The target is the peptidase A2 domain-containing protein from unclassified Candidatus Altiarchaeales.

Target sequence: MYSECTMKIKIKGNIPIITPIMIKGSREKIVRMLWDTGARVTMLSWKTLEFCGYEPYLIQKTASVTTANGVVECPIIKVREISLGKFKAKNIDVISHDIPELIRIEGLIGLNFIENFRVCIDYKKGCMEIE

Starting nanobody, numbered sequentially along the chain: QVQLVESGGGVVQPGRSLRLSCAASGSSDPVFAVGWYRQAPGKQRELVASIKVFFGLVNYADSVKGRFTISRDNSKNTMYLQMNSLKPEDTAVYYCYARYVRIDDDDDYDFNDYWGQGTQVTVSS

Here is the predicted structure of the unmutated complex.
Amino acid sequence: MYSECTMKIKIKGNIPIITPIMIKGSREKIVRMLWDTGARVTMLSWKTLEFCGYEPYLIQKTASVTTANGVVECPIIKVREISLGKFKAKNIDVISHDIPELIRIEGLIGLNFIENFRVCIDYKKGCMEIE
Amino acid sequence: QVQLVESGGGVVQPGRSLRLSCAASGSSDPVFAVGWYRQAPGKQRELVASIKVFFGLVNYADSVKGRFTISRDNSKNTMYLQMNSLKPEDTAVYYCYARYVRIDDDDDYDFNDYWGQGTQVTVSS
Repeated sequence: MYSECTMKIKIKGNIPIITPIMIKGSREKIVRMLWDTGARVTMLSWKTLEFCGYEPYLIQKTASVTTANGVVECPIIKVREISLGKFKAKNIDVISHDIPELIRIEGLIGLNFIENFRVCIDYKKGCMEIE
Repeated sequence: QVQLVESGGGVVQPGRSLRLSCAASGSSDPVFAVGWYRQAPGKQRELVASIKVFFGLVNYADSVKGRFTISRDNSKNTMYLQMNSLKPEDTAVYYCYARYVRIDDDDDYDFNDYWGQGTQVTVSS
């Protein structure tokens, strides 16, 4: 029985901003990310990926991203691991994107992470549960 | 107080174009997201297009992809919806929407959502 494996996270404004999320490469970084089921692929800032030892500027493989200025091609790389407590995704595709620092959110957690777990969001209670 | 004011609605023939504008005022908080929703008679309000401002990412409803373009002019605090190749199915009241964010002590995020009054778009022959 795995009742202790359920993680509960308080959310505000129907936009779950989740921390601490660990990004692993040759170095590790704890980041804050927007939990976004509308994003198919997880996205991280260039600065975060470079800190963790990845080199997105050398990557030829890209993914298409729809922006306010049209569709752009962004590098897509394999990140060694992204984790939220016990919930981990290894060798996960991550789009490198230029994200402004103002609100201290380093990226978007997308479906390629989320779909590995059973997730329930209760917007009336302001709670997210992960098992 | 935050005010969102839409303009640019009207009556047009199918295949024609309209450009909606939404001017925002009354807050110094950063804008987290902006968008356009629409509501046809007897239907629920639905998303048409949105921008996650800090990420520069845009989302469109499938029914408008390739025909509608959302844009934003930060210097004028104004959002636009360019609507091309209009169809009778696009007939609705269009509402602009903005989400503002404040980061308080201990990095808690406080979001506040605002809606415009709506502008009518009618596409008919």

All structures and binding effects described here are computed predictions, not measurements.

## Trial 1: four swaps in CDR1 and CDR2

The binder takes Phe32 to Val, Lys52 to Leu, Phe54 to Tyr and Leu57 to Asn, and predicted affinity falls sharply. In the starting design, the two phenylalanines cover the target's Ile15, Leu102 and Ile103. Lys52 forms a salt bridge with target Asp36, and Leu57 rests against target Met43 and His97.

The variant cannot be placed reliably, so its contacts are unknown. Making three hydrophobic side chains smaller or more polar is a plausible cause, but no single swap can be blamed. The starting design remains the reference, the design on which the next trial builds and against which it is judged.

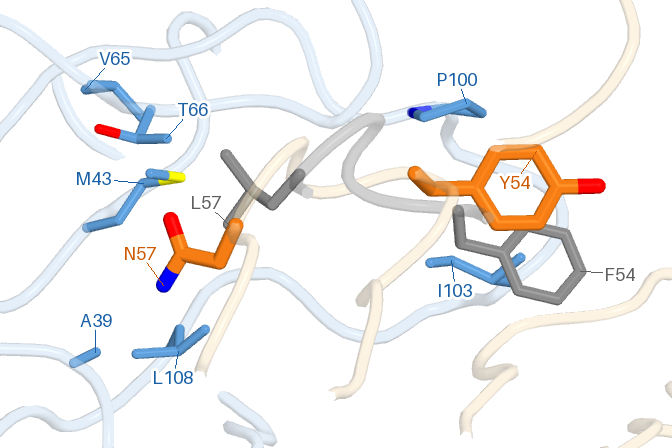
Leu57 to Asn and Phe54 to Tyr, with old side chains in gray, new ones in orange, and target residues including Met43, Val65 and Ile103 in blue. Dashes in these pictures mark polar contacts in a single prediction; only those that persist from model to model count as bonds in the text.

## Trial 2: threonine at 30

Pro30 to Thr, in CDR1, leaves predicted affinity about where it was. Proline lies against the target's Leu102, whereas threonine only grazes it, and binder Phe54 picks up a contact with target Pro100. The proline contact appears to be dispensable. The swap is not kept.

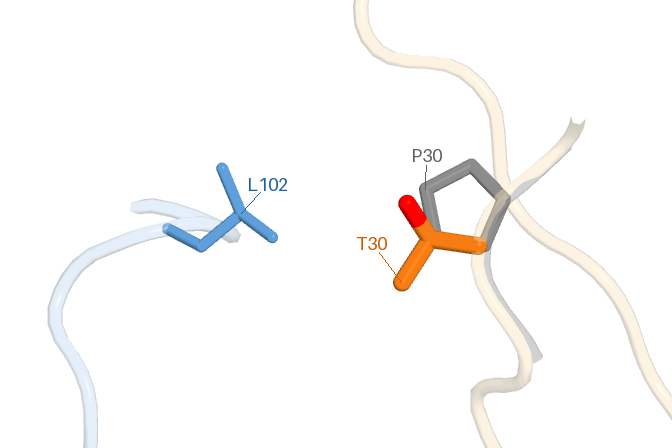
Pro30 to Thr beside the target's Leu102.

## Trial 3: tyrosine at 111

Phe111 to Tyr, in CDR3, is disfavored by the calculation. Phenylalanine sits against the target's Gly13, Ile15 and Ile17, while tyrosine makes only glancing contact with Lys12 and the two isoleucines. The added hydroxyl probably keeps the ring from settling on this nonpolar patch. The reference retains Phe111.

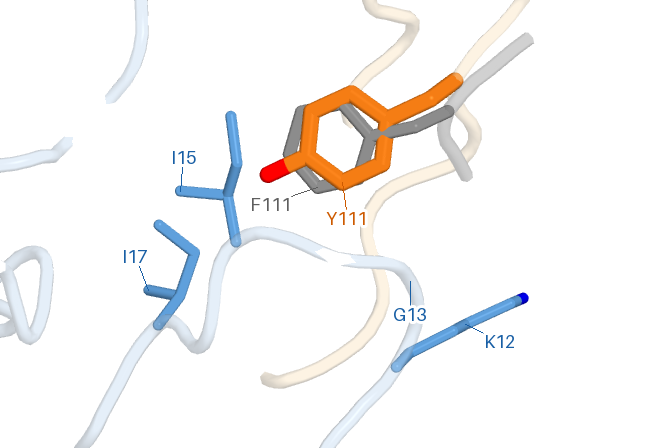
Phe111 to Tyr with target Lys12, Gly13, Ile15 and Ile17.

## Trial 4: asparagine at 56

Gly56 to Asn, in CDR2, is predicted to improve binding. Glycine makes a backbone-to-backbone hydrogen bond with the target's Ala68, and asparagine also bonds to that backbone. Nearby, binder Val58 gains contact with target Thr66, while binder Phe55 loses target Gly107. Asparagine may steady the loop, being less flexible than glycine, although the contacts alone do not explain the gain. This variant becomes the reference.

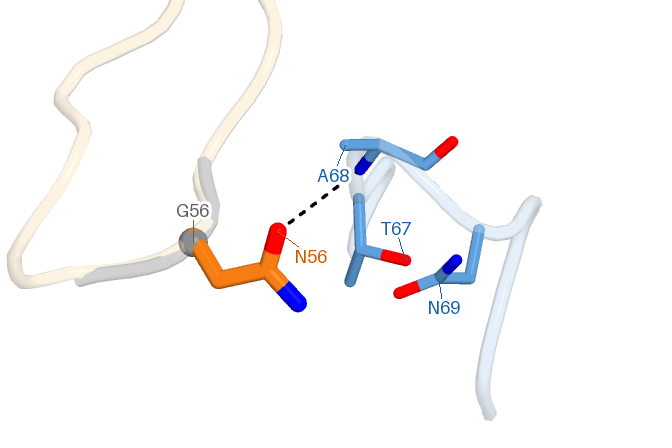
Gly56 to Asn alongside target Thr67, Ala68 and Asn69.

## Trial 5: threonine at 55

Phe55 to Thr, in CDR2, is about neutral in the calculation. The ring touches the target's Leu34, Ile99, Ile105 and Leu108. Threonine keeps Ile99, Leu108 and a backbone hydrogen bond to target His97, and neighboring binder Phe54 takes over Leu34 and Ile105, which probably compensates for the smaller side chain. Binder Phe32 also gains target Ile15, while Asn56 loses its bond to target Ala68. The reference is unchanged.

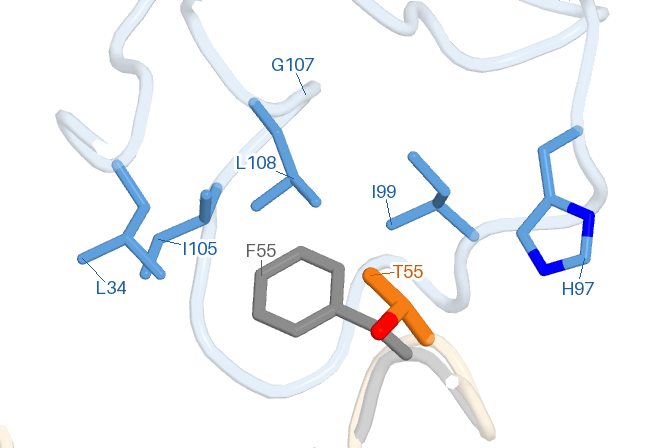
Phe55 to Thr among target Leu34, His97, Ile99, Ile105 and Leu108.

## Trial 6: tyrosine at 55

Phe55 to Tyr brings a large predicted loss. Tyrosine preserves the backbone bond to the target's His97 and touches Ile99, Gly107 and Leu108, but it gives up Leu34 and Ile105, and Phe54 does not fill in. A likely reading is that this hydrophobic pocket poorly accommodates a ring lengthened by a polar hydroxyl. The swap is dropped.

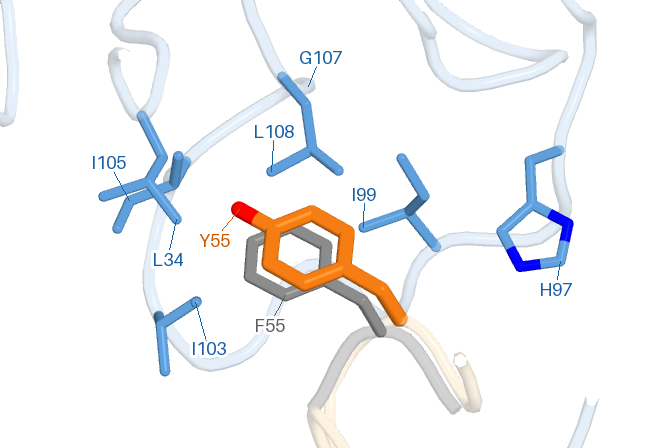
Phe55 to Tyr among target Leu34, Ile99, Ile105, Gly107 and Leu108.

## Trial 7: four swaps in CDR2 and CDR3

Together, Lys52 to Ser, Phe55 to Glu, Asn56 to Ser and Asp107 to Glu are predicted to destabilize the complex severely. In the reference, Lys52 pairs with the target's Asp36, Asn56 bonds to its Ala68, and Asp107 forms salt bridges with its Arg32 and Arg104. No dependable arrangement emerges for the variant. Putting a charge into the hydrophobic pocket that held Phe55 is a reasonable suspect, though this trial cannot isolate it. None of the four is kept.

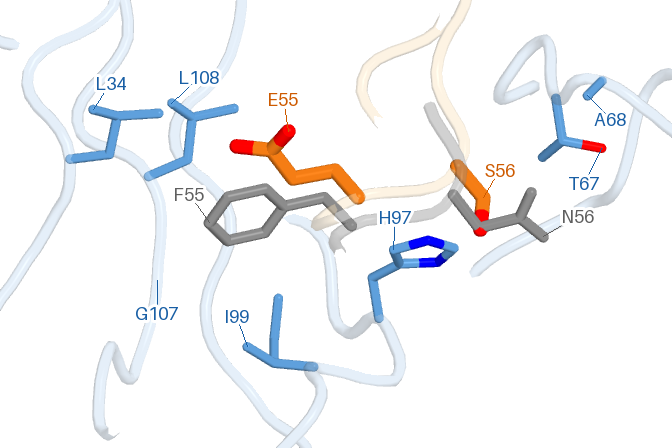
Phe55 to Glu and Asn56 to Ser near target Leu34, Ala68, Ile99 and Leu108.

## Trial 8: position 56 and CDR3

The combination of Asn56 to Lys, Arg99 to Lys, Asp108 to Leu and Tyr109 to Phe is predicted to impair binding. Lys56 trades the bond to target Ala68 for a salt bridge with Asp98 and contact with Pro100. Lys99 keeps arginine's contacts with target Asn14 and Ile15. Leu108 touches target Lys10 and Lys12 but cannot form the salt bridge to Lys12, which passes to binder Asp104.

Phe109 packs as tyrosine did but loses the hydrogen bond to the backbone of target Ile103, and the binder's own Ile103 loses contact with that residue too. The lost hydrogen bonds may outweigh the new pairings, but the four effects cannot be separated. The reference stands.

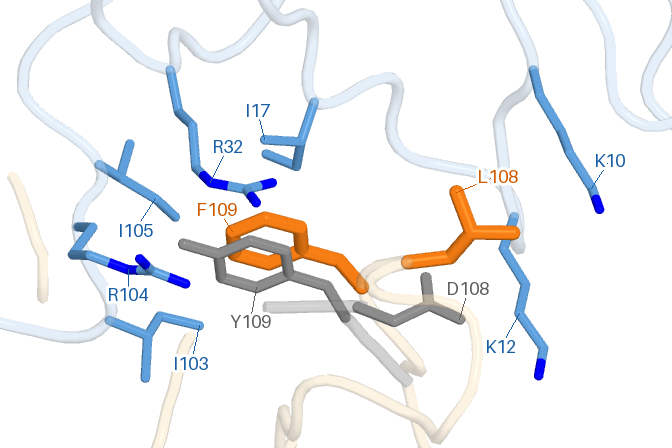
Tyr109 to Phe and Asp108 to Leu with target Lys10, Lys12, Arg32 and Ile103.

## Trial 9: threonine at 28

Ser28 to Thr makes no appreciable difference to predicted binding. Neither side chain holds a steady contact with the target from this CDR1 position, so the extra methyl group presumably has nothing to act on. Serine stays.

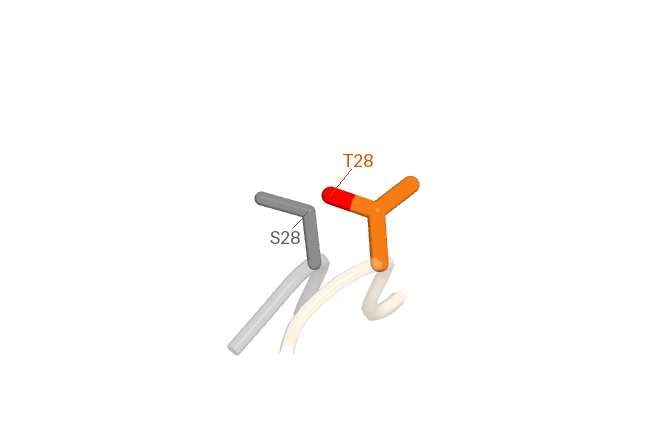
Ser28 to Thr, with no target residue near enough to draw.

## Trial 10: lysine at 111

With Phe111 to Lys, predicted affinity falls. The ring's contact with target Ile17 disappears, and lysine finds no lasting partner. Elsewhere in CDR3, binder Ile103 and Tyr109 lose contact with target Ile103 and Arg32, respectively. New hydrogen bonds from binder Asn59 and Arg99 to the target backbone apparently do not compensate. Together with the tyrosine result, this suggests that position 111 needs a nonpolar side chain. Phenylalanine is retained.

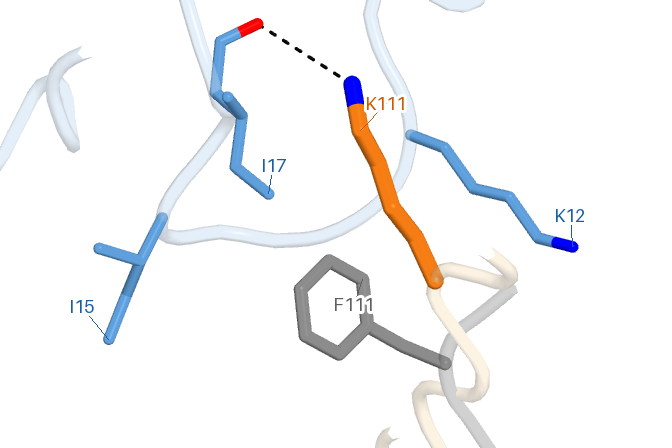
Phe111 to Lys near target Lys12, Ile15 and Ile17.

## Trial 11: tryptophan at 57

Leu57 to Trp, in CDR2, is strongly disfavored by the calculation. Leucine fits against Met43 and His97, both on strands of the target, whereas the tryptophan variant has no trustworthy modelled position. The bulky indole is probably too large for a surface with little freedom to move. The reference keeps leucine.

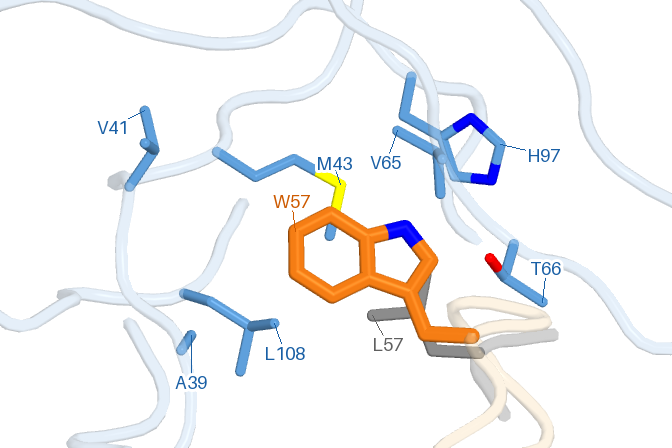
Leu57 to Trp with target Val41, Met43, Val65 and His97.

## Trial 12: swaps in all three CDRs

Ala33 to Asn, Lys52 to Leu, Val58 to Ala and Ile103 to Val in the binder give a predicted gain. Leu52 exchanges the salt bridge with target Asp36 for hydrophobic contact with Leu34. Ala58 keeps the backbone bond to target Thr66 and contact with Thr66 and Thr67, but no longer reaches Ala68. Val103 still touches target Ile103, and position 33 has no stable contact before or after.

Elsewhere, binder Asn56 shifts its hydrogen bond from target Ala68 to Asn69. Pro30 and Phe55 regain target Leu102 and Gly107, respectively, and Leu57 loses target His97. No one swap can take the credit, but the Asp36 salt bridge looks unnecessary, and Lys52 to Leu now seems an unlikely sole cause of the loss in trial 1. All four swaps enter the reference.

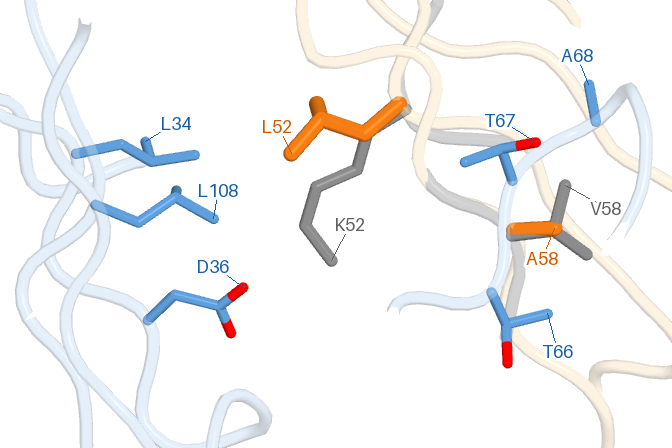
Val58 to Ala and Lys52 to Leu with target Leu34, Asp36, Thr66 and Thr67.

## Trial 13: asparagine at 30

After Pro30 to Asn, predicted affinity is essentially level. Asparagine only brushes the target's Leu102, where proline makes fuller contact. As with threonine, loosening this contact seems to cost little. The swap is not carried forward.

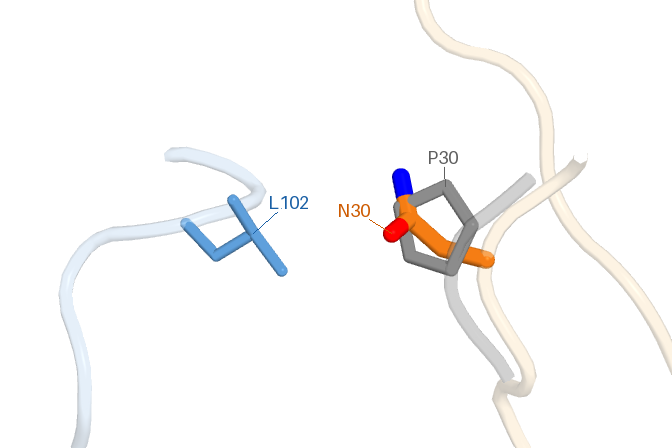
Pro30 to Asn next to target Leu102.

## Trial 14: positions 54 to 56 and 109

Phe54 to Trp, Phe55 to Ile, Asn56 to Gly and Tyr109 to Ser produce a large predicted loss. In the reference, Phe54 covers target Leu102 and Ile103, Phe55 fills the hydrophobic pocket, and Asn56 bonds to target Asn69. Tyr109 spans target Ile17, Arg32, Ile103 and Ile105, a surface that serine is too small to cover.

The calculation finds no convincing placement for the variant. Losing the tyrosine, crowding position 54 or loosening the loop could each contribute. The set is discarded.

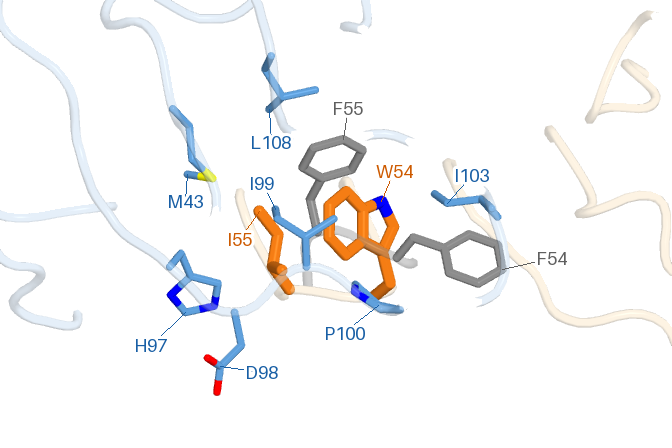
Phe55 to Ile and Phe54 to Trp near target His97, Ile99, Ile103 and Leu108.

## Trial 15: isoleucine at 55

On its own, Phe55 to Ile is neither favored nor disfavored by the calculation. Isoleucine holds target Ile99 and Leu108 but loses the ring's other contacts and the backbone bond to His97. Binder Phe54 again takes over target Leu34 and Ile105, leaving Leu102, and binder Arg99 loses its hydrogen bond to target Asn14. This swap alone therefore does not account for trial 14. The reference stays as it is.

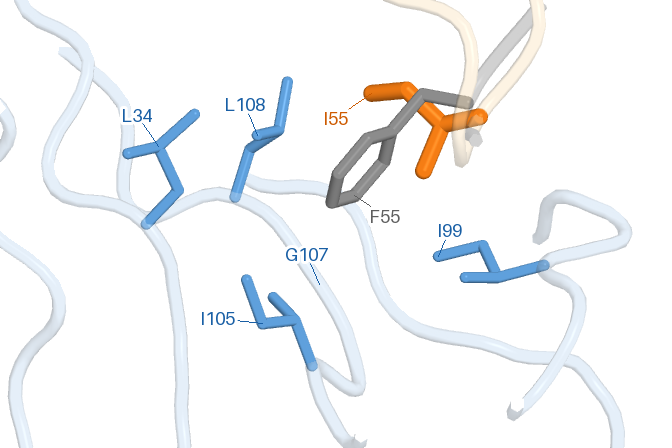
Phe55 to Ile among target Leu34, Ile99, Ile105 and Leu108.

## Trial 16: isoleucine at 30

Pro30 to Ile yields no clear predicted gain or loss. Isoleucine reaches target Ile103 as well as Leu102, while binder Leu57 and Tyr60 gain contact with target His97 and Thr66, respectively. Added contact evidently need not raise predicted affinity, and proline remains.

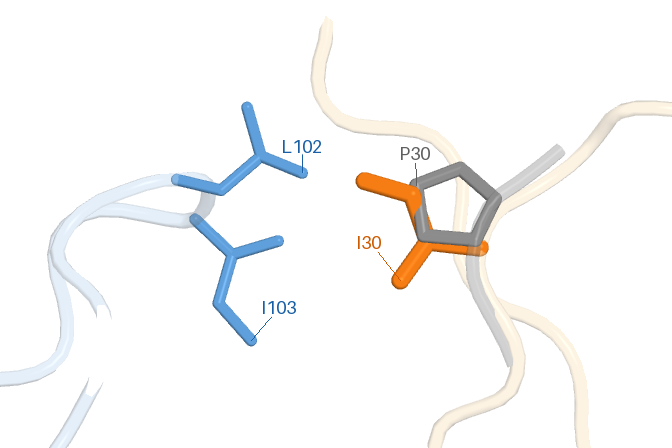
Pro30 to Ile beside target Leu102 and Ile103.

## Trial 17: threonine at 55 revisited

Phe55 to Thr, made on the current reference, is predicted to stabilize the complex. Like isoleucine, threonine touches target Ile99 and Leu108, but it also preserves the backbone bond to His97. Binder Phe54 leaves target Leu102 and gains Leu34, Ile99 and Ile105, while Arg99 loses its bond to target Asn14.

A small residue at 55 may let Phe54 settle further into the pocket. The same swap is neutral in trial 5, so its benefit appears to depend on the swaps from trial 12, though which of them matters is unresolved. Thr55 joins the reference.

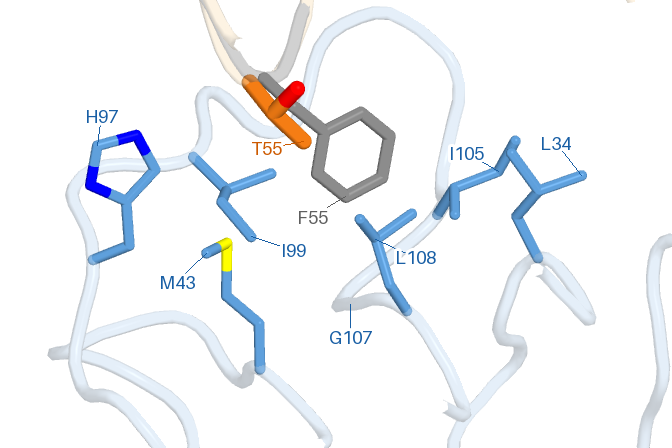
Phe55 to Thr with target Leu34, His97, Ile99, Ile105 and Leu108.

## Trial 18: isoleucine at 30 revisited

Pro30 to Ile, now alongside Thr55, leaves predicted binding much the same. Proline already touches target Leu102 and Ile103 in this reference, and isoleucine simply reproduces those contacts. The swap is not adopted.

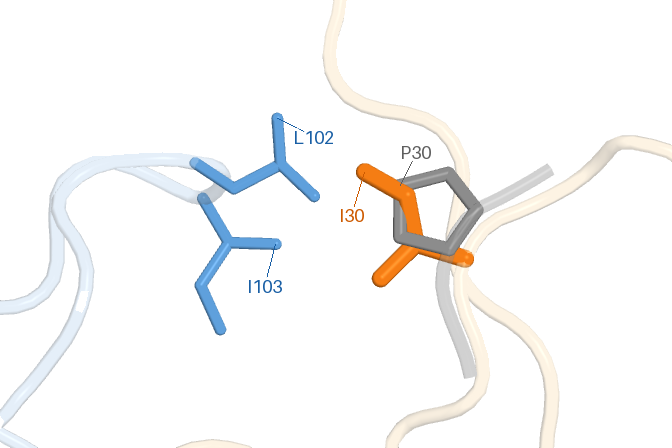
Pro30 to Ile with target Leu102 and Ile103.

## The resulting design

The best design overall is the reference from trial 17: QVQLVESGGGVVQPGRSLRLSCAASGSSDPVFNVGWYRQAPGKQRELVASILVFTNLANYADSVKGRFTISRDNSKNTMYLQMNSLKPEDTAVYYCYARYVRVDDDDDYDFNDYWGQGTQVTVSS

It carries Ala33 to Asn, Lys52 to Leu, Phe55 to Thr, Gly56 to Asn, Val58 to Ala and Ile103 to Val. The calculation strongly favors it over the start, and its interface is predicted with moderate confidence.

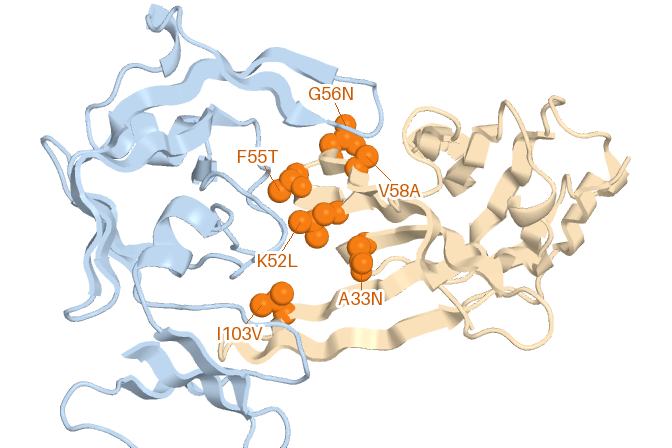
The whole final complex, with the target in pale blue, the binder in pale orange and side chains that differ from the start as orange spheres.

## What this target wants from a binder

The predictions favor a CDR2 that fits the hydrophobic surface formed by target Leu34, Ile99, Ile105 and Leu108. The preferred arrangement combines Leu52 and an aromatic Phe54 with a small Thr55 whose backbone bonds to target His97. Beside them, Asn56 and the backbone of Ala58 hydrogen-bond to the target's Thr66 to Asn69 stretch, and a medium-sized Leu57 rests on target Met43 and Val65.

In CDR3, the predictions favor a nonpolar Phe111 against target Ile15 and Ile17. Tyr109 combines broad packing with hydrogen bonds to the target backbone, Asp107 pairs with target Arg32 and Arg104, and Asp108 pairs with target Lys12. These three look worth preserving, as do Phe54 and the hydrophobic Phe32 of CDR1, although each is changed only in combination with other swaps. Binder positions 28 and 30 are indifferent to the swaps tried.

The calculation argues against tyrosine at 55, tryptophan at 57, and tyrosine or lysine at 111. Less directly, it also discourages a charge at 55 or a small residue at 109. Position 55 is best judged together with its neighbors, since the predicted value of a smaller side chain there depends on the rest of the binder.